Target, the archaeal 50S ribosomal protein L30e: MVDISRALRTAAKTGSVQFGYKETSDAVSDEEAEAVILARNMPDKHREGVLEAADEHRVPIVEFPGTNVELGPALGEPFSVSAAAILDPGESDILEAAKRSA

Starting nanobody: QVQLVESGGGSVQAGGSLRLSCAASGSVDDIFIMGWFRQAPGKEREGVAALLKRFGTTYYANSVKGRFTVSLDNAKNTVYLQMNSLKPEDTALYYCAAITLLLYNLGDENYYNYWGQGTQVTVSA

Predicted complex (target, then binder):
Amino acid sequence: MVDISRALRTAAKTGSVQFGYKETSDAVSDEEAEAVILARNMPDKHREGVLEAADEHRVPIVEFPGTNVELGPALGEPFSVSAAAILDPGESDILEAAKRSA
Amino acid sequence: QVQLVESGGGSVQAGGSLRLSCAASGSVDDIFIMGWFRQAPGKEREGVAALLKRFGTTYYANSVKGRFTVSLDNAKNTVYLQMNSLKPEDTALYYCAAITLLLYNLGDENYYNYWGQGTQVTVSA
């Protein structure tokens, strides 16, 4: 199984990623996001909002198998991240990596 | 591998109710999402409702919000679709579907990797 954390790090380094619930929701609604990454412990209300926007705009979601304190470092950030938008995957194979079983 | 079996379809007059069931078997612990799709004659298959098994989060197509409710009985690995206030435009073949992958879009059939055979719902005026 391709490591999702490695794929996320590559997207952050070689592409363009935005962090945060509001930034992610806006990127989806503006049709700039190619994918959304959600941490396992994202609050239910915020998760529902992102899911609705992503469905409306046909944006796929990647369920990161860790919490927000693990997703931040996976993206190369020292802070917690509950949601992130991949605007440009760059050299990352994140969507292919996420097609594997949980 | 997962098997999905739908039941509960039938004919009903507009305004009526039906409850569909979808029993999952096999590697059911691998299921991340269970959902319902429908296909009316001459139309593309569309998402109706879905449930994230671990979180209990639900999704509904706008055309069914407030009328349809999806729910899960974990002990039986069975998802239900309660359909109230049925309209003739709800007439369709209804499919149960599942996702066992980390990549998804709740309303997009292309992300669902397991499918039932479908159960017919017919709503007469």

The site centres on a target strand, I61 to E63, and the loop leading into it, R58 to P60. On one side lies a helix bearing R47, L51 and D55, with R40 nearby. On the other lies the C-terminal stretch from L95 to A102. The nanobody's CDR3 pairs backbone to backbone with the strand, CDR2 faces the helix, and CDR1 reaches the target's E63.

Residues are numbered sequentially along each chain, with no antibody scheme. Every replacement is in the nanobody, and each variant is compared with the parent, the best design up to that point. All structures and effects on binding are a model's predictions, plausible estimates rather than measurements.

With D108F, in CDR3, predicted binding is much weaker. The aspartate has no consistent contact with the target, and the phenylalanine only grazes the target's D55 and R58. A greasy ring may be poorly placed beside these charges, though the contacts do not account for so large a drop.

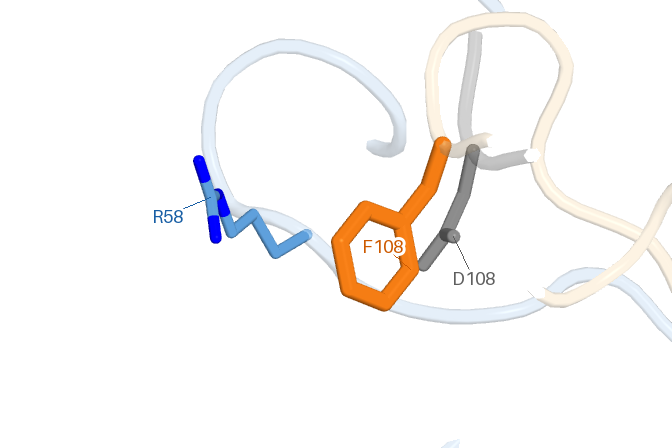
D108F near target R58, with the old side chain in gray, the new one in orange and target residues in blue. Throughout, dashed lines are the polar contacts of just the one model drawn; the description keeps to bonds found in a majority of the models.

L101A, also in CDR3, is predicted to boost binding. The leucine lies against the target's K99 and R100, while alanine keeps only K99. The loop shifts its grip: the binder's T100 loses a backbone hydrogen bond to target A102, and the binder's L102 trades its backbone bond to R100 for one to S101, leaving A102 and gaining contact with E63. The smaller side chain may let the loop settle more comfortably along the target's tail. This variant becomes the parent.

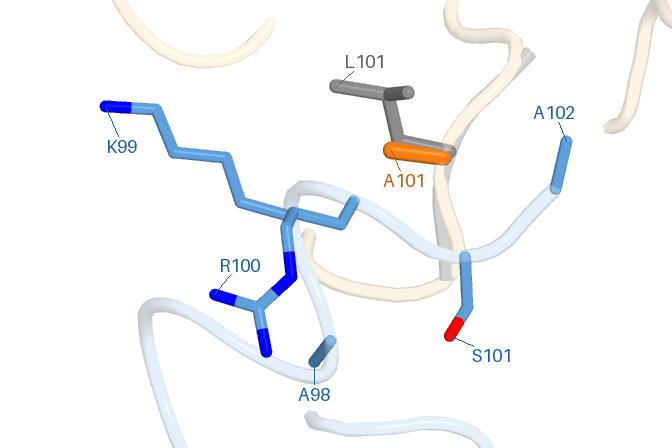
L101A beside target residues A98 to A102.

D108F on this new parent ranks lower. Here the aspartate brushes the target's D55, and the phenylalanine rests against R58. Aromatic rings can sit well on arginine, but this contact apparently does not make up for removing the carboxylate.

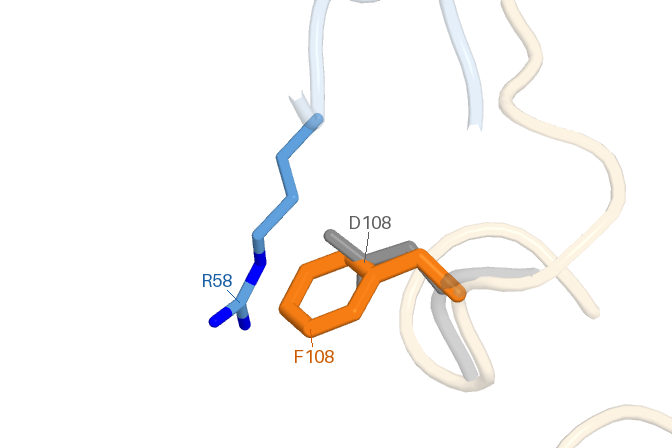
D108F on the L101A parent, with target R58.

The combination of Y104H, L106Y and G107S is predicted to diminish binding. Histidine keeps the tyrosine's backbone pairing with target I61 and its hydrogen bond to E63, but no longer reaches L51. Y106 also leaves L51, which the leucine touched, and both it and S107 hydrogen-bond to target D55, previously bonded by the glycine backbone. Meanwhile the binder's Y59 loses D55, and its framework K65 loses a salt bridge to target E52. Uncovering the hydrophobic L51 while crowding D55 could explain the loss, but no single replacement can be blamed.

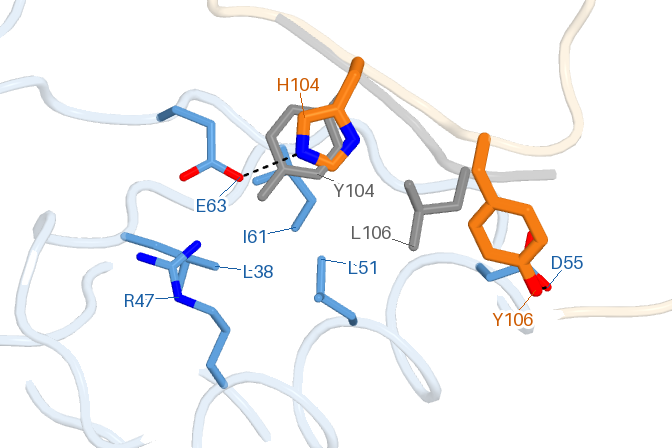
Y104H and L106Y among target L38, R47, L51, D55, I61 and E63.

F32N, in CDR1, leaves the ranking about where it is. The phenylalanine leans on the target's E63, which the asparagine hardly reaches, and the binder's N105 loses a hydrogen bond to the backbone of target A54. The ring seems to contribute little, and the parent stays.

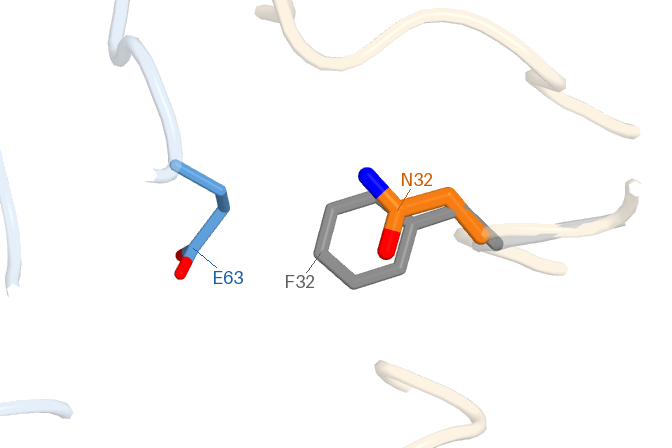
F32N next to target E63.

The predicted effect of L103D is strongly negative. This CDR3 leucine nestles against the target's L95, A98 and K99, and with aspartate the model cannot place the nanobody reliably. Despite the nearby lysine, the surface is largely hydrocarbon, and burying a carboxylate there is probably costly.

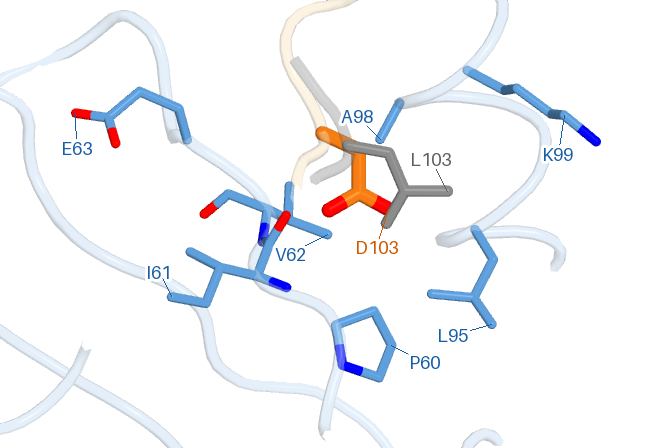
L103D overlaid on the parent's pose, with target P60 to E63, L95, A98 and K99.

F55E, in CDR2, makes no appreciable difference to predicted binding. The phenylalanine spans the target's R40, R47 and E63. Glutamate might be expected to pair with the arginines, but it forms no salt bridge and lies near the like charge of E63.

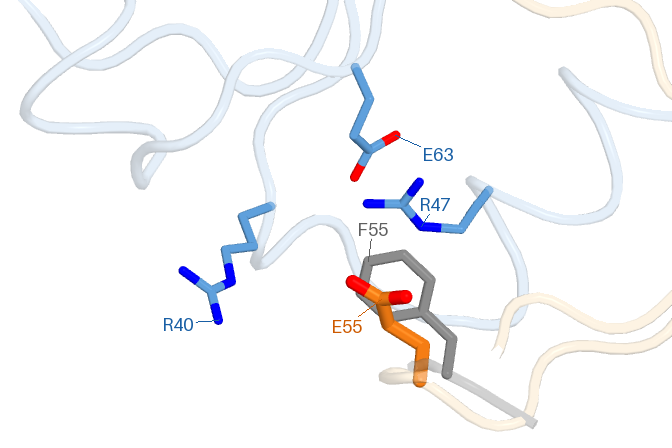
F55E with target R40, R47 and E63.

F55L also ranks level with the parent. Leucine keeps contact with target R47 while giving up R40 and E63, and the binder's L102 picks up target I4. Together with the glutamate result, this suggests that the plain phenyl ring adds little here.

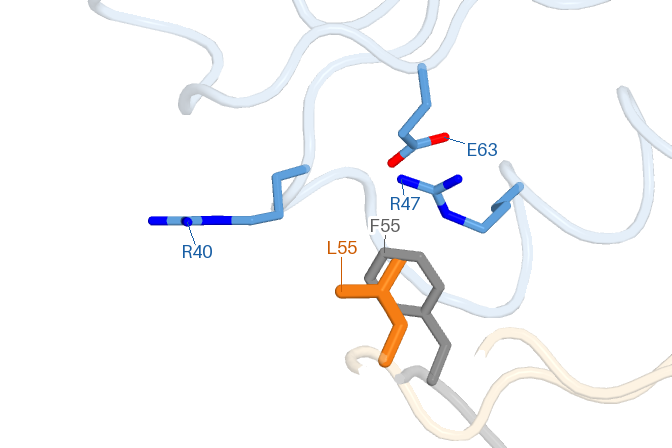
F55L with target R40, R47 and E63.

L106D ranks far worse. The CDR3 leucine covers the target's L51, and the aspartate variant has no dependable binding pose. A negative charge is presumably unwelcome on a helix face that offers a leucine flanked by acidic residues such as D55.

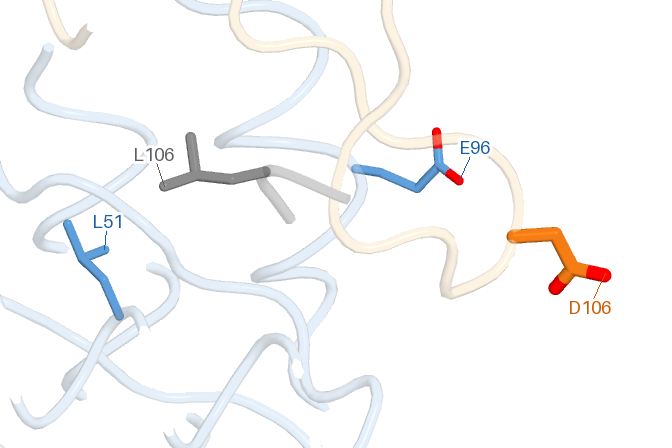
L106D overlaid on the parent's pose, with target L51 and E96.

Predicted binding is weaker with L103F. The ring keeps the leucine's contacts with target L95, A98 and K99 and adds P60 and V62. However, the binder's L102 loses backbone hydrogen bonds to target A98 and S101, and its A101 comes away from K99. The extra bulk seems to gain side-chain contact at the expense of the loop's fit.

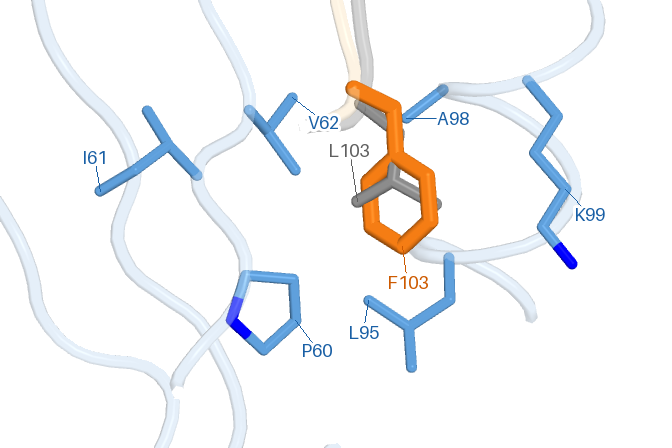
L103F among target P60, I61, V62, L95, A98 and K99.

F55Y ranks higher. Tyrosine retains the phenylalanine's contacts with target R40, R47 and E63 and adds hydrogen bonds to R47 and E63. Elsewhere, the binder's Y104 loses its hydrogen bond to E63, and its L102 regains contact with target A102. A hydroxyl can both donate and accept hydrogen bonds, so it plausibly suits this mixed-charge patch in a way that phenylalanine, leucine and glutamate do not. The parent now carries L101A and F55Y.

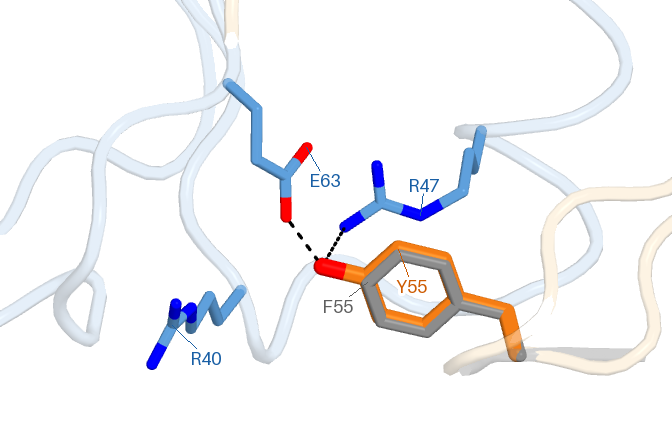
F55Y with target R40, R47 and E63.

Y104Q is predicted to diminish binding sharply. The CDR3 tyrosine lies across the target's L51 and I61 while its backbone pairs with I61, and with glutamine no convincing complex emerges. Glutamine could make the same backbone bond, so the likely loss is the ring's broad hydrophobic surface.

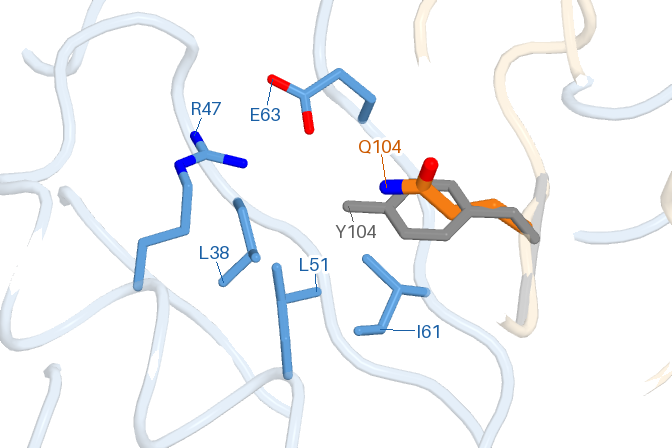
Y104Q overlaid on the parent's pose, with target L38, R47, L51, I61 and E63.

With F32W, the predicted effect is essentially neutral. Tryptophan rests against target E63 as phenylalanine does, and the binder's L102 and L103 gain contact with target A98 and P60, respectively. Since neither a small amide nor a larger ring matters much, position 32 looks peripheral.

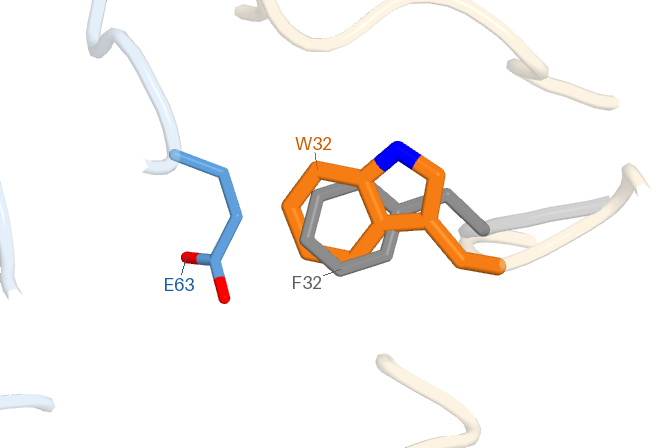
F32W next to target E63.

Y104R ranks much lower. The tyrosine's contacts with target L51 and I61 give way to an uncertain pose. Although E63 is close enough to offer a counter-charge, the result matches that of glutamine and suggests that a flexible polar chain cannot stand in for the ring.

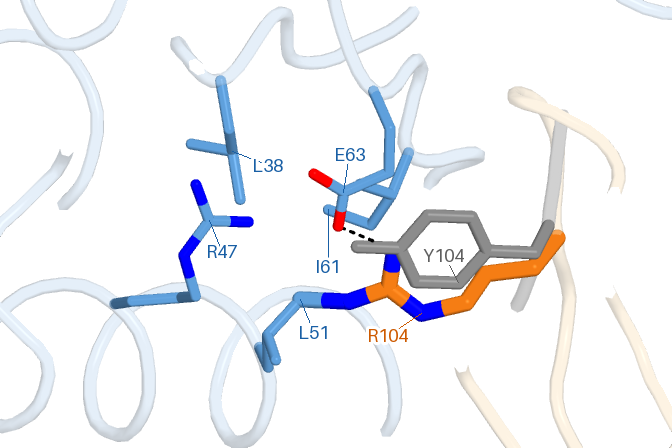
Y104R overlaid on the parent's pose, with target L38, R47, L51, I61 and E63.

On the parent containing Y55, L103F makes predicted binding far weaker. The ring again reaches target P60 and V62 and keeps A98 and K99, but this time it loses L95. The binder's Y104 regains its hydrogen bond to target E63, while Y55 loses close contact with E63, A101 with K99, and L102 with target P65. On both parents, phenylalanine appears to push its neighbours out of place.

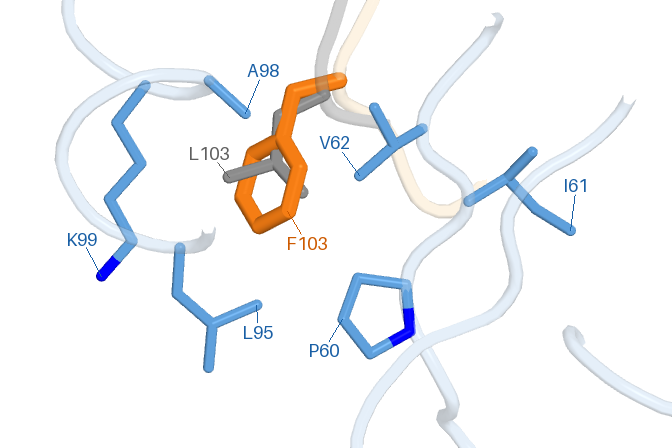
L103F on the Y55 parent, among target P60, I61, V62, L95, A98 and K99.

Together, Y55F, A101D and L103Y have a strongly negative predicted effect. Returning to phenylalanine removes the hydrogen bonds from position 55 to target R47 and E63. D101 leaves target K99 and only skims R100. Y103 contacts target V62, A97 and A98, giving up L95 and K99, and the binder's L102 loses its backbone bond to A98. The reversion undoes an earlier gain and the large ring echoes L103F, but their shares cannot be separated from that of the aspartate.

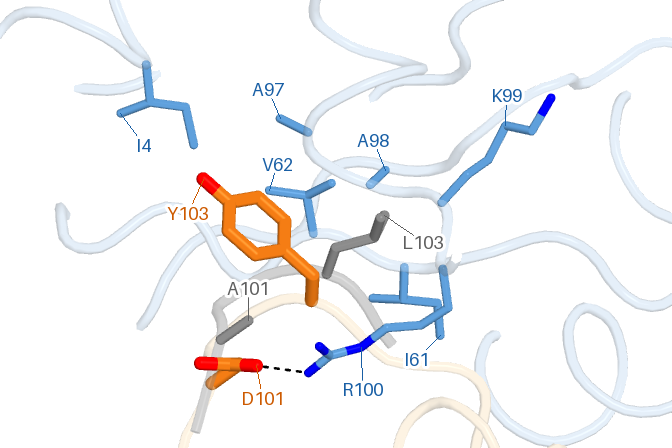
L103Y and A101D with target I4, I61, V62 and A97 to R100.

The CDR3 variant with L106G, D108E and Y111W ranks far worse. In the parent, L106 touches target L51, D108 just reaches R58, and Y111 lies against P60. The variant cannot be positioned with confidence, so there are no new contacts to compare. Glycine removes a hydrophobic side chain and may loosen the loop, but the other replacements could contribute too.

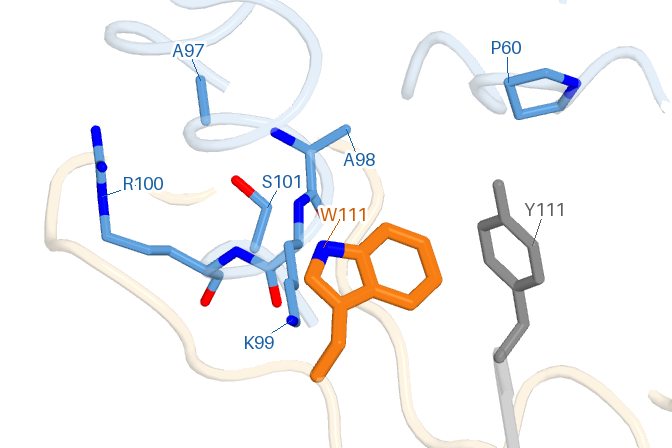
Y111W overlaid on the parent's pose, with target P60 and A97 to S101.

Predicted binding is much weaker for R54K, L103P and Y111N combined, and the pose is unresolved. In the parent, CDR2's R54 sits against the like-charged target R40, L103 meets L95, A98 and K99, and Y111 covers P60. Lysine keeps the positive charge, asparagine removes a ring, and proline constrains the backbone in a stretch that hydrogen-bonds to the target. Proline is a reasonable suspect, though it is not tested alone.

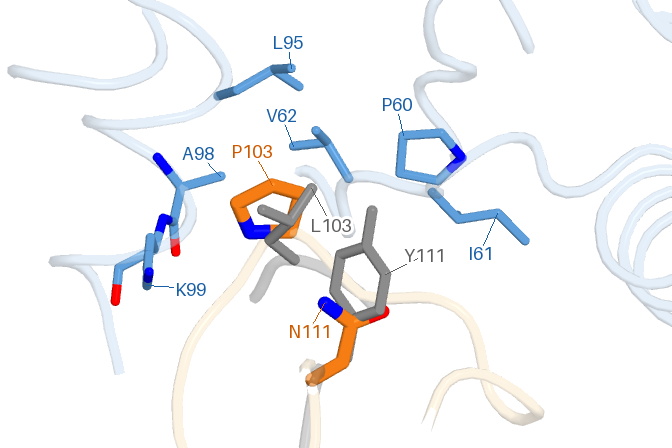
L103P and Y111N overlaid on the parent's pose, with target P60, I61, V62, L95, A98 and K99.

L103V, N105V and L106I together are predicted to boost binding. V103 keeps target A98 and K99 and exchanges L95 for V62. V105 gives up the asparagine's hydrogen bonds to the backbone of target A54 and V59 and fits against D55, R58 and P60. I106 touches target D55, whereas the leucine touched L51. Around them, the binder's D108 forms a salt bridge with R58, Y104 takes over the hydrogen bond to E63 from Y55, and R54 no longer sits close to the like charge of target R40. All three new side chains are beta-branched and favor an extended backbone, which may suit a loop that pairs with a strand. None can be credited alone, and the set is kept.

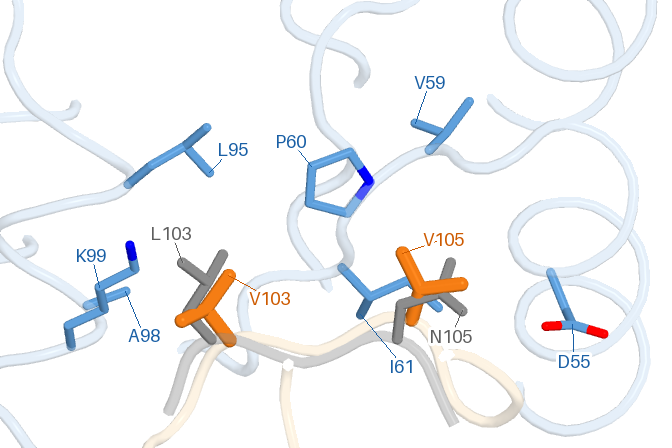
L103V and N105V among target D55, V59, P60, I61, L95, A98 and K99.

This last variant is the best design overall. It carries F55Y, L101A, L103V, N105V and L106I, ranks far higher than the starting nanobody, and has a confidently predicted interface.

Final nanobody: QVQLVESGGGSVQAGGSLRLSCAASGSVDDIFIMGWFRQAPGKEREGVAALLKRYGTTYYANSVKGRFTVSLDNAKNTVYLQMNSLKPEDTALYYCAAITALVYVIGDENYYNYWGQGTQVTVSA

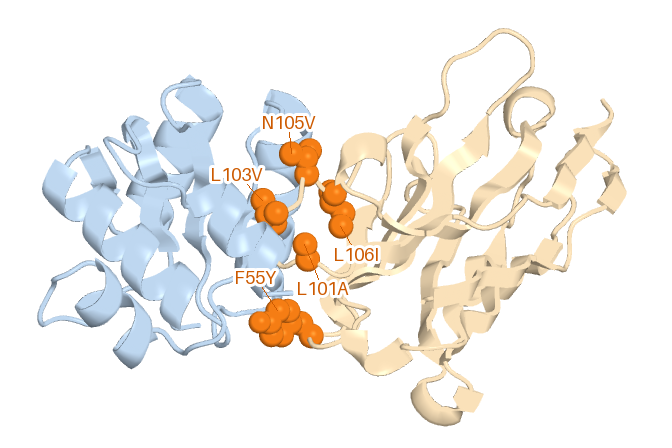
The final complex, with the target in pale blue, the nanobody in pale orange and the side chains that differ from the start as orange spheres.

Against this target, the predictions favor a CDR3 whose backbone pairs with the strand, from binder position 102 to target E63 and from 104 to I61. Position 104 does best as tyrosine, covering the target's L51 and I61 and hydrogen-bonding to E63. Position 103 calls for a modest aliphatic side chain against target A98 and K99, and alanine is preferred to leucine at 101. Valine at 105 and isoleucine at 106 are favored as a set with valine at 103. Aspartate is worth keeping at 108, where it can pair with target R58. In CDR2, tyrosine is the preferred residue at 55, beside the target's R40 and R47, while position 32 in CDR1 tolerates both smaller and larger side chains.

The predictions disfavor aspartate at 103 or 106, a bulky ring at 103, glutamine or arginine at 104, and phenylalanine at 108. Proline at 103, glycine at 106 and changes at 111 appear only in combinations that rank poorly, so the case against each is less certain.